The starting design is an 80-residue minibinder that lays one of its strands alongside a strand of its target, the glycine cleavage system H protein from Planctomycetota.

Target sequence: MLPQNFYYTKDHEWAAIDGDIATIGITDYAQHSLGEITYIELPSAKKHLKAHDILAVVESSKAASDVYSPLAGTVFAVNDELSSRPELMNNDCYNDGWICKIKISSPAEVKNLMTAAQYEAYLKKI

Starting binder: RPLEFEVPGATVTAELYEDDDGRLAPDSRMQVNDARVTFYVEDGRSRFRIDYRGESKEFESNTGAPKAIQFAARQALALQ

In silico complex, binder last:
Amino acid sequence: MLPQNFYYTKDHEWAAIDGDIATIGITDYAQHSLGEITYIELPSAKKHLKAHDILAVVESSKAASDVYSPLAGTVFAVNDELSSRPELMNNDCYNDGWICKIKISSPAEVKNLMTAAQYEAYLKKI
Amino acid sequence: RPLEFEVPGATVTAELYEDDDGRLAPDSRMQVNDARVTFYVEDGRSRFRIDYRGESKEFESNTGAPKAIQFAARQALALQ
């Protein structure tokens, strides 16, 4: 259920890391908590982010929430499909529901993220 | 601190305040045409209720004040 090779945050974001590129989205827990997602404010291309900067705002039929960057980096790709199909974040949150890709600027920060096992344990505590 | 907000094509009256954390304060309120929006905190969560023609809907707004206001206005307009 949880991708075992992704990293996770306590705010329910995931990062899939390949070299110095991180693909970022929200977890299944987050999309269930939000409900039917109807809108996302995507980040600008070339935006510079620090860890825990707000990279997007997601709106659903019942809630709005910030999405925080797991890592420092520069946005180089944004999933423009989400502008017309935000429900991909509900239906395929770990794959087609990705939000953006960043070029990681501080690779040492990866050790601050949770593994899948740590995130699963965290979910049981909340 | 007070915030200003307008929606093109709608009549908006509002008393909107941002707290020290950049969140919308619970004494904030607005009206978008005939829809009344009341902001409040319940169990530590920022929420708002929209009252329109005798019906109410409740929402959460876990974001900064400008985005919370935009979200609330969007939902108020969607009911009309």
């Amino acid at each position: 259920m949880l991708p075992q090779n992704f990293y996770y945050t306590k705010d329910h974001e995931w990062a899939a890391i390949d070299g110095d590129i991180a693909t970022i989205g929200i977890t299944d827990y987050a999309q269930h908590s939000l409900g039917e997602i109807t809108y996302i404010e995507l980040p600008s291309a070339k935006k510079h982010l620090k860890a825990h900067d707000i990279l997007a705002v997601v709106e659903s039929s019942k809630a709005a929430s910030d999405v925080y960057s797991p890592l420092a980096g520069t946005v180089f790709a944004v999933n423009d499909e989400l502008s017309s199909r935000p429900e991909l974040m509900n239906n395929d949150c770990y794959n087609d529901g990705w939000i953006c890709k960043i070029k990681i600027s501080s690779p040492a920060e990866v050790k601050n993220l949770m593994t899948a096992a740590q995130y699963e344990a965290y979910l049981k505590k909340i | 601190r007070p915030l200003e907000f307008e929606v093109p094509g709608a009549t908006v009256t509002a008393e909107l305040y941002e707290d020290d954390d950049g969140r919308l304060a619970p004494d904030s309120r607005m009206q978008v045409n005939d829809a009344r929006v009341t902001f409040y905190v319940e169990d530590g969560r920022s929420r708002f209720r929209i009252d329109y023609r005798g019906e109410s809907k409740e929402f959460e707004s876990n974001t900064g004040a400008p985005k919370a206001i935009q979200f609330a206005a969007r939902q108020a307009l969607a009911l009309q």

All structures and binding outcomes here are computed predictions, with no experiment behind them. Residues belong to the binder unless marked as the target's.

On the binder's fifth strand, E60 forms backbone hydrogen bonds with target K62 and A64, and N62 continues the pairing with target A64 and D66. F59 rests against target loop residues S61 and K62, while T63, just past the strand, hydrogen-bonds to target D66. From the helix, F71 covers target E59, A63 and A64, K67 lies against target V57 and forms a salt bridge with target E41, and R74 forms another with target E59. This design is the current lead until a mutant improves on it.

Q: Is the R23N/N62F mutant predicted to enhance binding?

A: No, predicted binding falls sharply. Loop residue R23 only grazes target D66 and Y68, whereas N62 is part of the strand pairing. The mutant cannot be placed reliably on the target. A bulky ring at 62 may disturb the pairing, but the two substitutions are not tested apart.

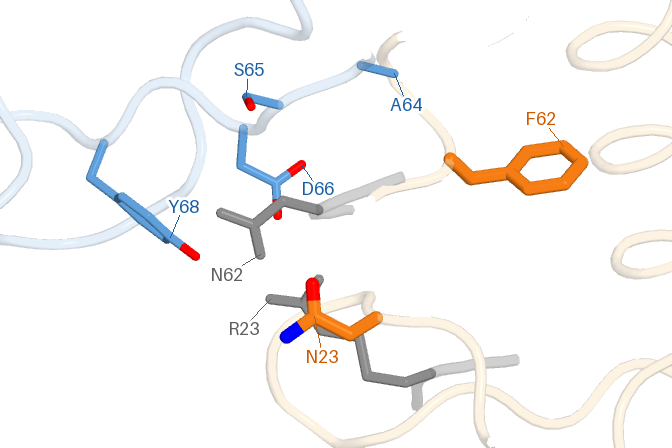
R23N and N62F laid onto the earlier pose near target A64, S65, D66 and Y68, with old side chains gray, new ones orange and target residues blue. Dashes in these pictures mark polar contacts in a single prediction; the text goes by what most predictions agree on, which may be fewer bonds.

Q: Is T63Q/F71I deleterious to modelled binding?

A: Yes, it is deleterious in the model. Q63 keeps the hydrogen bond to target D66 and reaches target V57 and A64, but the smaller I71 loses target A63. Although K57 and F59 gain contacts, N62 loses its backbone bonds, which suggests that the new contacts cannot make up for a shorter pairing.

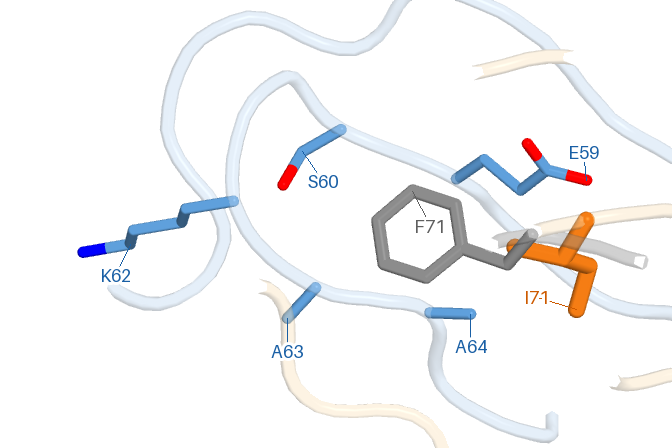
F71I beside target E59, A63 and A64.

Q: Is the predicted effect of F71P on affinity enhancing, neutral or detrimental?

A: Strongly detrimental, with no dependable bound structure predicted. Proline removes the ring that covers target E59, A63 and A64. It also lacks the backbone NH that a helix needs, so both packing and fold may suffer.

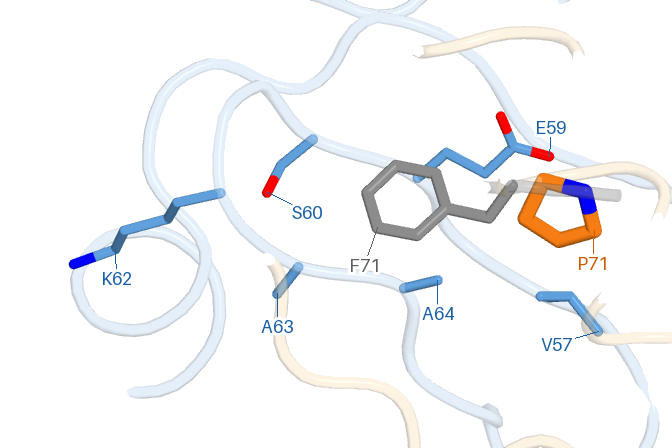
F71P among target V57, E59, A63 and A64.

Q: Should N62K/T63L be considered a predicted gain-of-binding mutant?

A: No, it is expected to lose binding. K62 keeps the backbone bond to target A64 but not to target D66. L63 trades threonine's hydrogen bond for packing against target V57, A64, S65 and D66, and K67 slips off target V57. Extra nonpolar contact seems a poor exchange for the bonds to target D66.

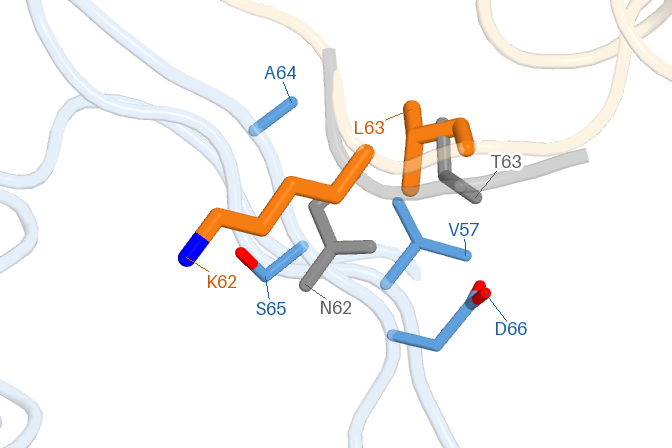
N62K and T63L with target V57, A64, S65 and D66.

Q: Does S61L enhance computed binding?

A: Yes, it enhances predicted binding, and this mutant becomes the current lead. Serine and leucine both only brush target A64, so direct contacts do not explain the gain. Position 61 sits between the paired residues E60 and N62, where leucine may steady the binder's own strand.

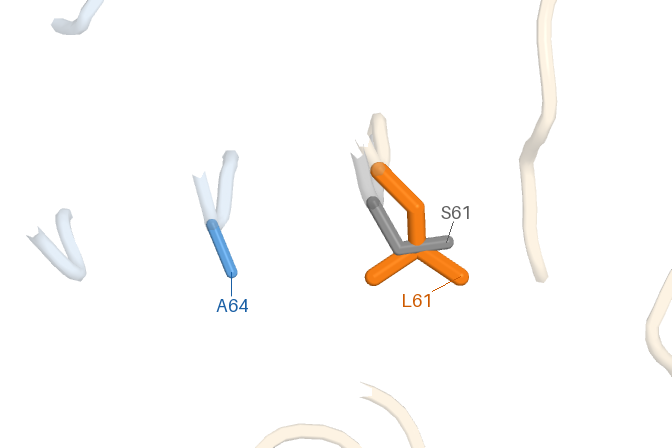
S61L next to target A64.

Q: Is L61Y expected to be deleterious to binding?

A: Yes, modelled binding weakens. Tyrosine has as little contact with target A64 as leucine does, but its neighbours change: N62 leaves target S65, and T63 lies against target S65 and D66 without its hydrogen bond. The larger ring may nudge this stretch out of position.

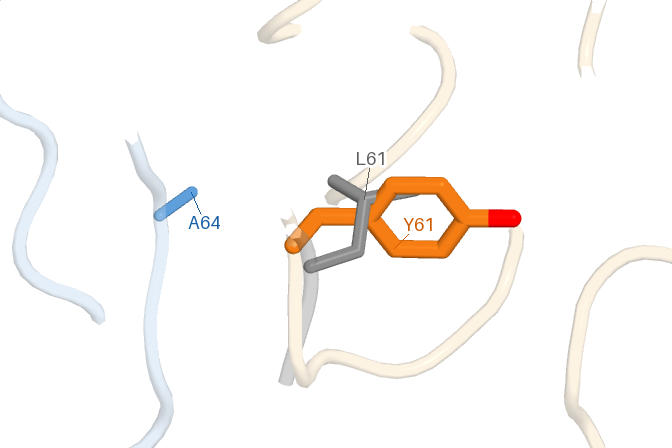
L61Y next to target A64.

Q: How does E60F/N62L classify for predicted affinity: enhancing, neutral or detrimental?

A: Severely detrimental in the prediction. Both residues that pair with the backbone of target K62, A64 and D66 become hydrophobic, and no convincing complex emerges. Side chains may matter even where the backbone does the bonding, though neither substitution can be blamed alone.

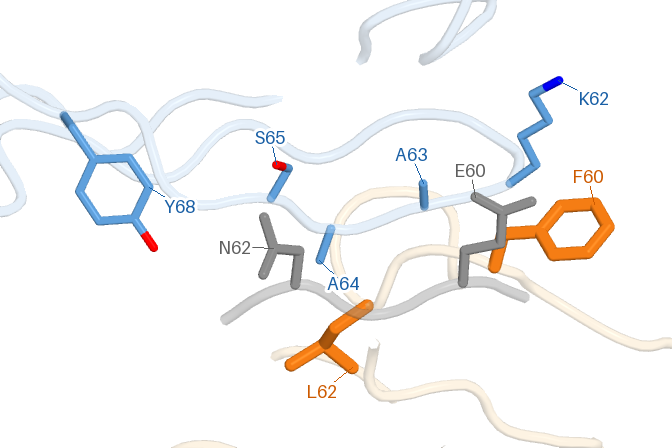
E60F and N62L laid onto the earlier pose along target K62 to S65.

Q: Does F59R/N62S count as a gain in modelled binding?

A: No, it is a large predicted loss. R59 still lies against target S61 and K62 and adds a hydrogen bond to the backbone of target S61. S62 keeps asparagine's pairing and its contact with target S65. The contacts do not explain this result, a reminder that an added hydrogen bond is no assurance of a better design.

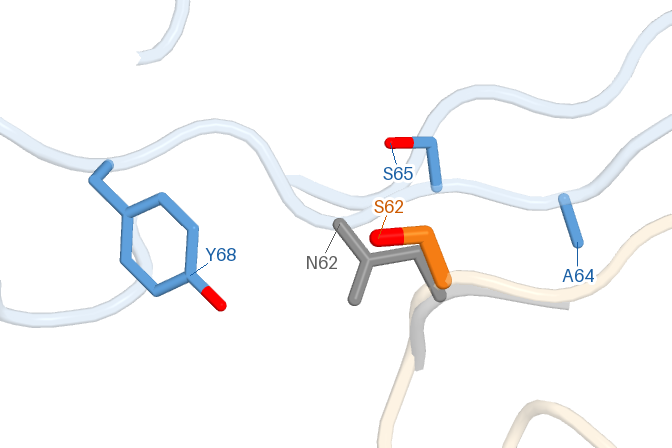
N62S near target A64, S65 and Y68.

Q: Does the N62T/T63F mutant enhance predicted binding?

A: No, it greatly reduces computed binding. In the current lead, these residues hold target A64 to D66 through backbone pairing, packing and the T63 hydrogen bond. The mutant has no trustworthy placement. Branching at 62, a ring replacing the hydroxyl at 63, or both could be responsible.

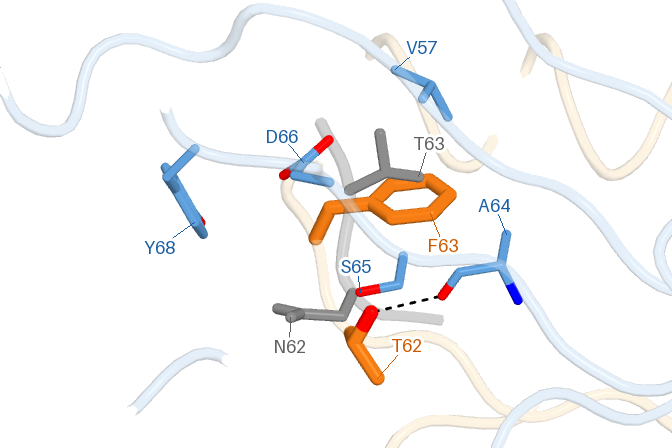
N62T and T63F near target V57, A64, S65 and D66.

Q: Is L61V/K67N deleterious to binding in the model?

A: Yes, it is predicted to be deleterious. V61 skims target A64 much as leucine does. The short, neutral N67 keeps contact with target V57 but gives up the salt bridge to target E41. Target D66 also loses its T63 hydrogen bond and a salt bridge that R23 makes in the current lead. These lost polar links are a plausible cause, though each substitution's share is unknown.

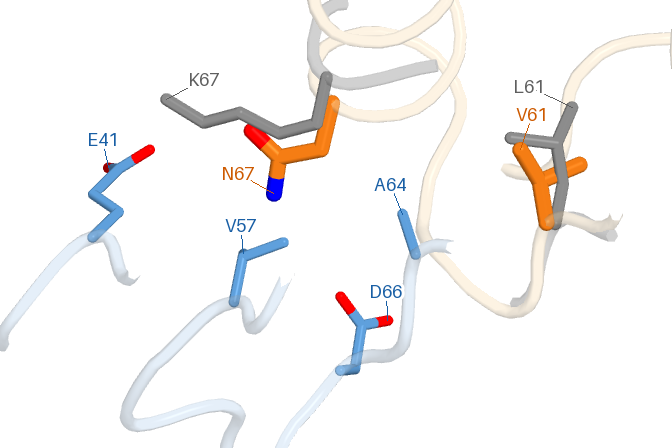
L61V and K67N with target E41, V57, A64 and D66.

Q: Is K67R enhancing, neutral or detrimental for computed affinity?

A: About neutral in the model, so lysine stays. Arginine keeps both the salt bridge to target E41 and the contact with target V57. Either long, positive side chain appears able to do this job.

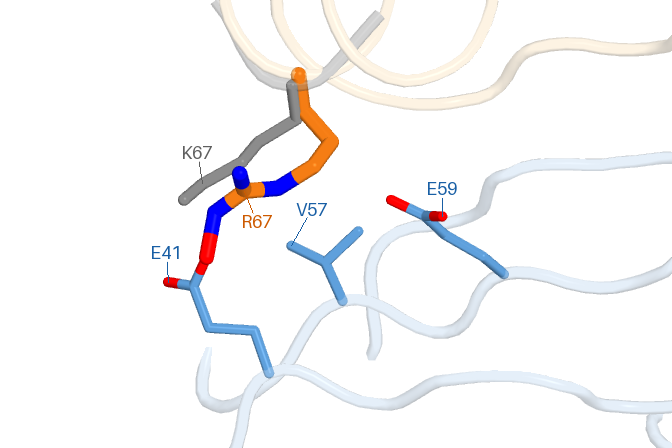
K67R with target E41, V57 and E59.

Q: Should R45V be considered a predicted gain-of-binding mutant?

A: No, predicted binding is essentially unchanged, and R45 stays. Neither arginine nor valine makes lasting contact with the target from this site on the fourth strand, which probably explains why removing the charge matters so little.

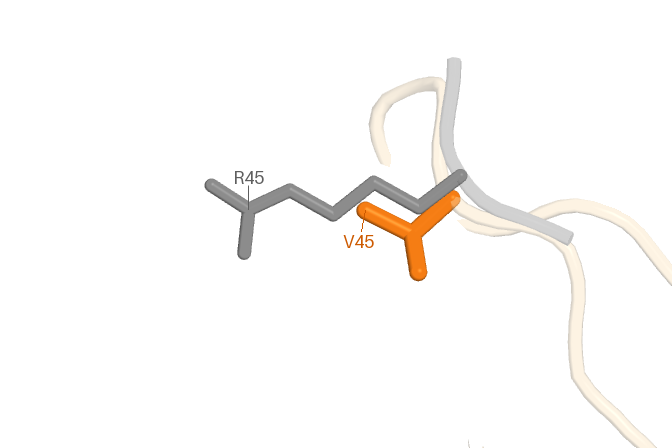
R45V, with no target residue near enough to draw.

Q: Is N62D/F71H expected to enhance binding?

A: No, predicted binding drops steeply, and the binder's position becomes uncertain. Aspartate puts a negative charge on a residue that pairs with the acidic target D66, while histidine offers target A63 and A64 a more polar ring than phenylalanine. Either could contribute.

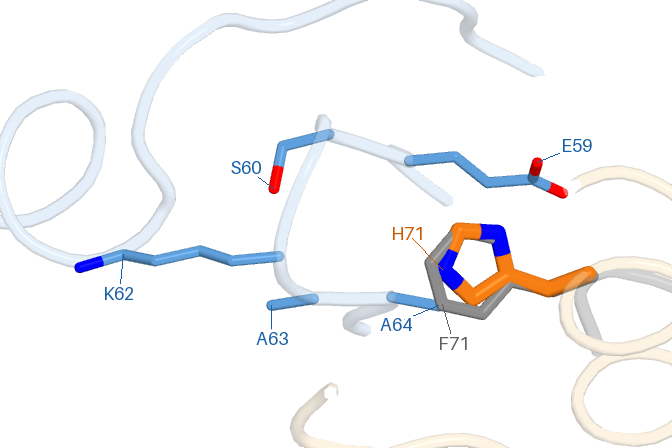
F71H beside target E59, A63 and A64.

Q: Is N62G deleterious to predicted binding?

A: Yes, it is deleterious in the model. Glycine preserves the backbone bonds to target A64 and D66 but loses asparagine's packing against target S65. This single substitution shows that the residue at 62 matters beyond those bonds, perhaps through packing, perhaps because glycine makes a strand more flexible.

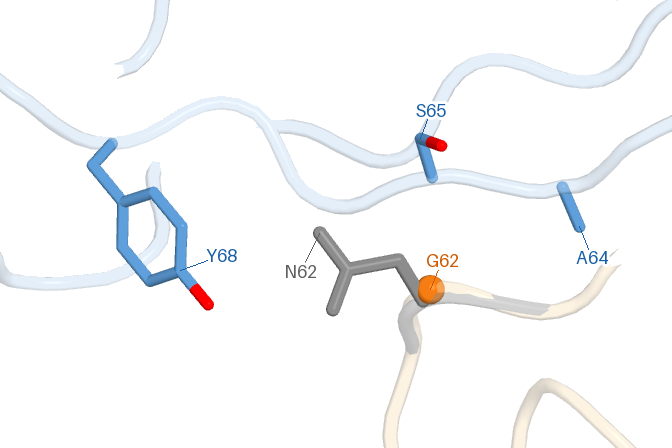
N62G near target A64, S65 and Y68.

Q: How does A10S/R74K classify for modelled affinity: enhancing, neutral or detrimental?

A: Enhancing, by prediction, and both substitutions join S61L in the current lead. K74 keeps arginine's salt bridge to target E59, and loop position 10 has no persistent target contact before or after. Lysine might fit the bridge better, or serine might suit the loop, but the contacts reveal no cause and neither can take sole credit.

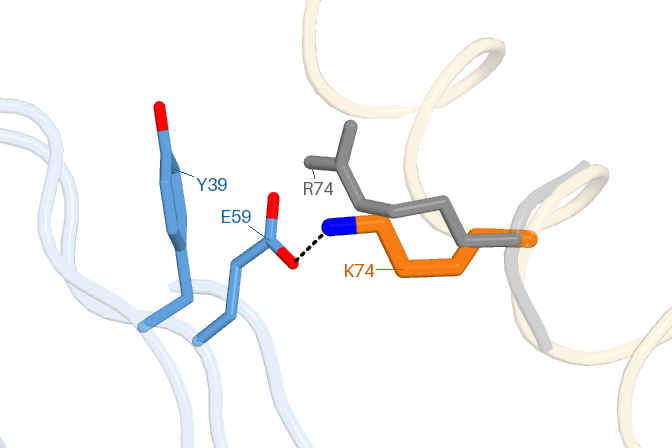
R74K with target Y39 and E59.

Q: Does F59K/E60D count as a gain in computed binding?

A: No, it loses heavily in the prediction and yields no reliable docking. In the current lead, F59 rests on target S61 and K62, while E60 pairs with target K62 and A64 and touches target A63. A new lysine may be repelled by target K62, and aspartate is generally less suited to strands than glutamate.

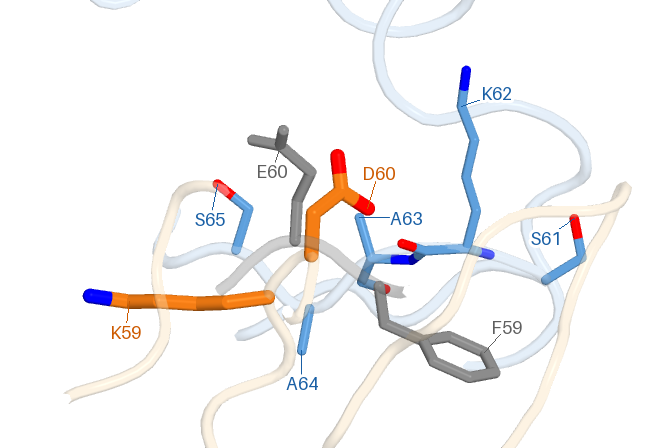
F59K and E60D laid onto the earlier pose along target S61 to S65.

Q: Does L61W enhance modelled binding?

A: No, it reduces predicted binding. Tryptophan, like leucine, hardly meets target A64. T63 gains packing along target A64 to D66, but N62 leaves target S65, and R23 loses both its salt bridge to target D66 and its hydrogen bond to target Y68. As with tyrosine, a large ring here seems to unsettle other residues' contacts.

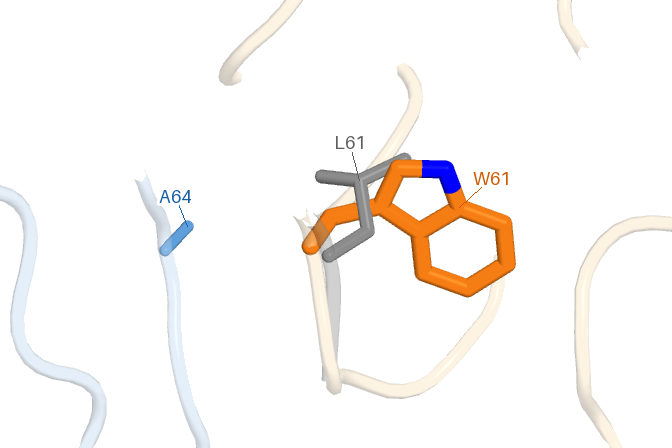
L61W next to target A64.

Q: Is R45V deleterious to predicted binding now that the current lead carries A10S and R74K?

A: No, it is again roughly neutral in the model and is not kept. Position 45 still has no regular contact with the target, whichever side chain it holds.

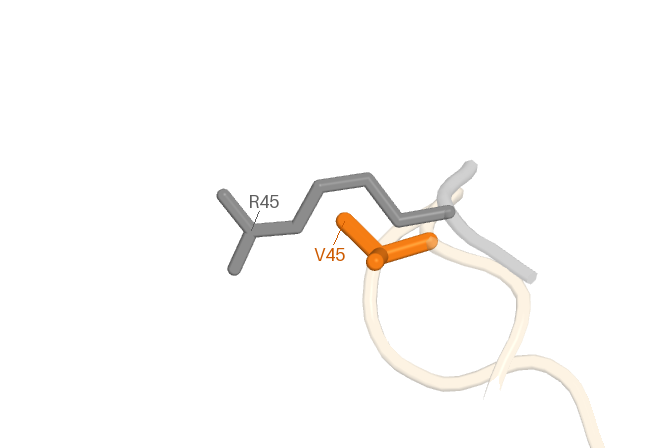
R45V, with no target residue close enough to appear.

Q: Is the predicted effect of E60S/F71W enhancing, neutral or detrimental?

A: Detrimental to computed affinity. S60 keeps the backbone pairing but loses contact with target A63. W71 retains phenylalanine's packing partners and adds a hydrogen bond to target E59, which also gains a salt bridge from K67. Lost packing at 60 or extra bulk at 71 may outweigh these additions.

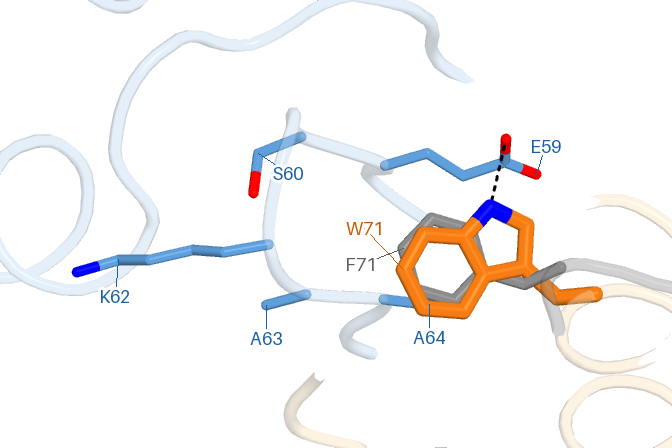
F71W beside target E59, A63 and A64.

The best design carries A10S, S61L and R74K. It is predicted to bind far better than the start, and its interface is modelled with confidence.

Final binder: RPLEFEVPGSTVTAELYEDDDGRLAPDSRMQVNDARVTFYVEDGRSRFRIDYRGESKEFELNTGAPKAIQFAAKQALALQ

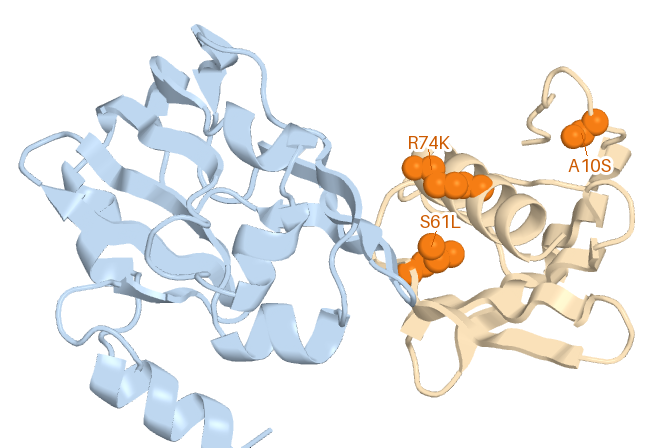
The final complex, with the target pale blue, the binder pale orange and the side chains changed by A10S, S61L and R74K as orange spheres.

Against this target, the predictions favor a binder strand paired with the backbone of target K62, A64 and D66. E60 and N62 carry that pairing and also touch target A63 and S65, respectively. They are flanked by the aromatic F59 on the target loop and the small, polar T63, which hydrogen-bonds to target D66. At 61, leucine does better than serine or the large aromatics tried, despite scarcely meeting the target.

Around the strand, the predictions favor phenylalanine at 71 over target E59, A63 and A64, and positive side chains facing the target's acids. That means lysine or arginine at 67 for target E41, lysine at 74 (tested only together with S10) for target E59, and arginine at 23 for target D66 and nearby target Y68. Position 45 accepts arginine or valine.

The models argue against proline at 71, glycine at 62, and tyrosine or tryptophan at 61. Mutants that alter 23, 59, 60 or 63, or remove the charge at 67, also fare worse, although each carries a second substitution. Above all, the predictions favor preserving the strand pairing and the polar links to target D66 over trading them for new contacts.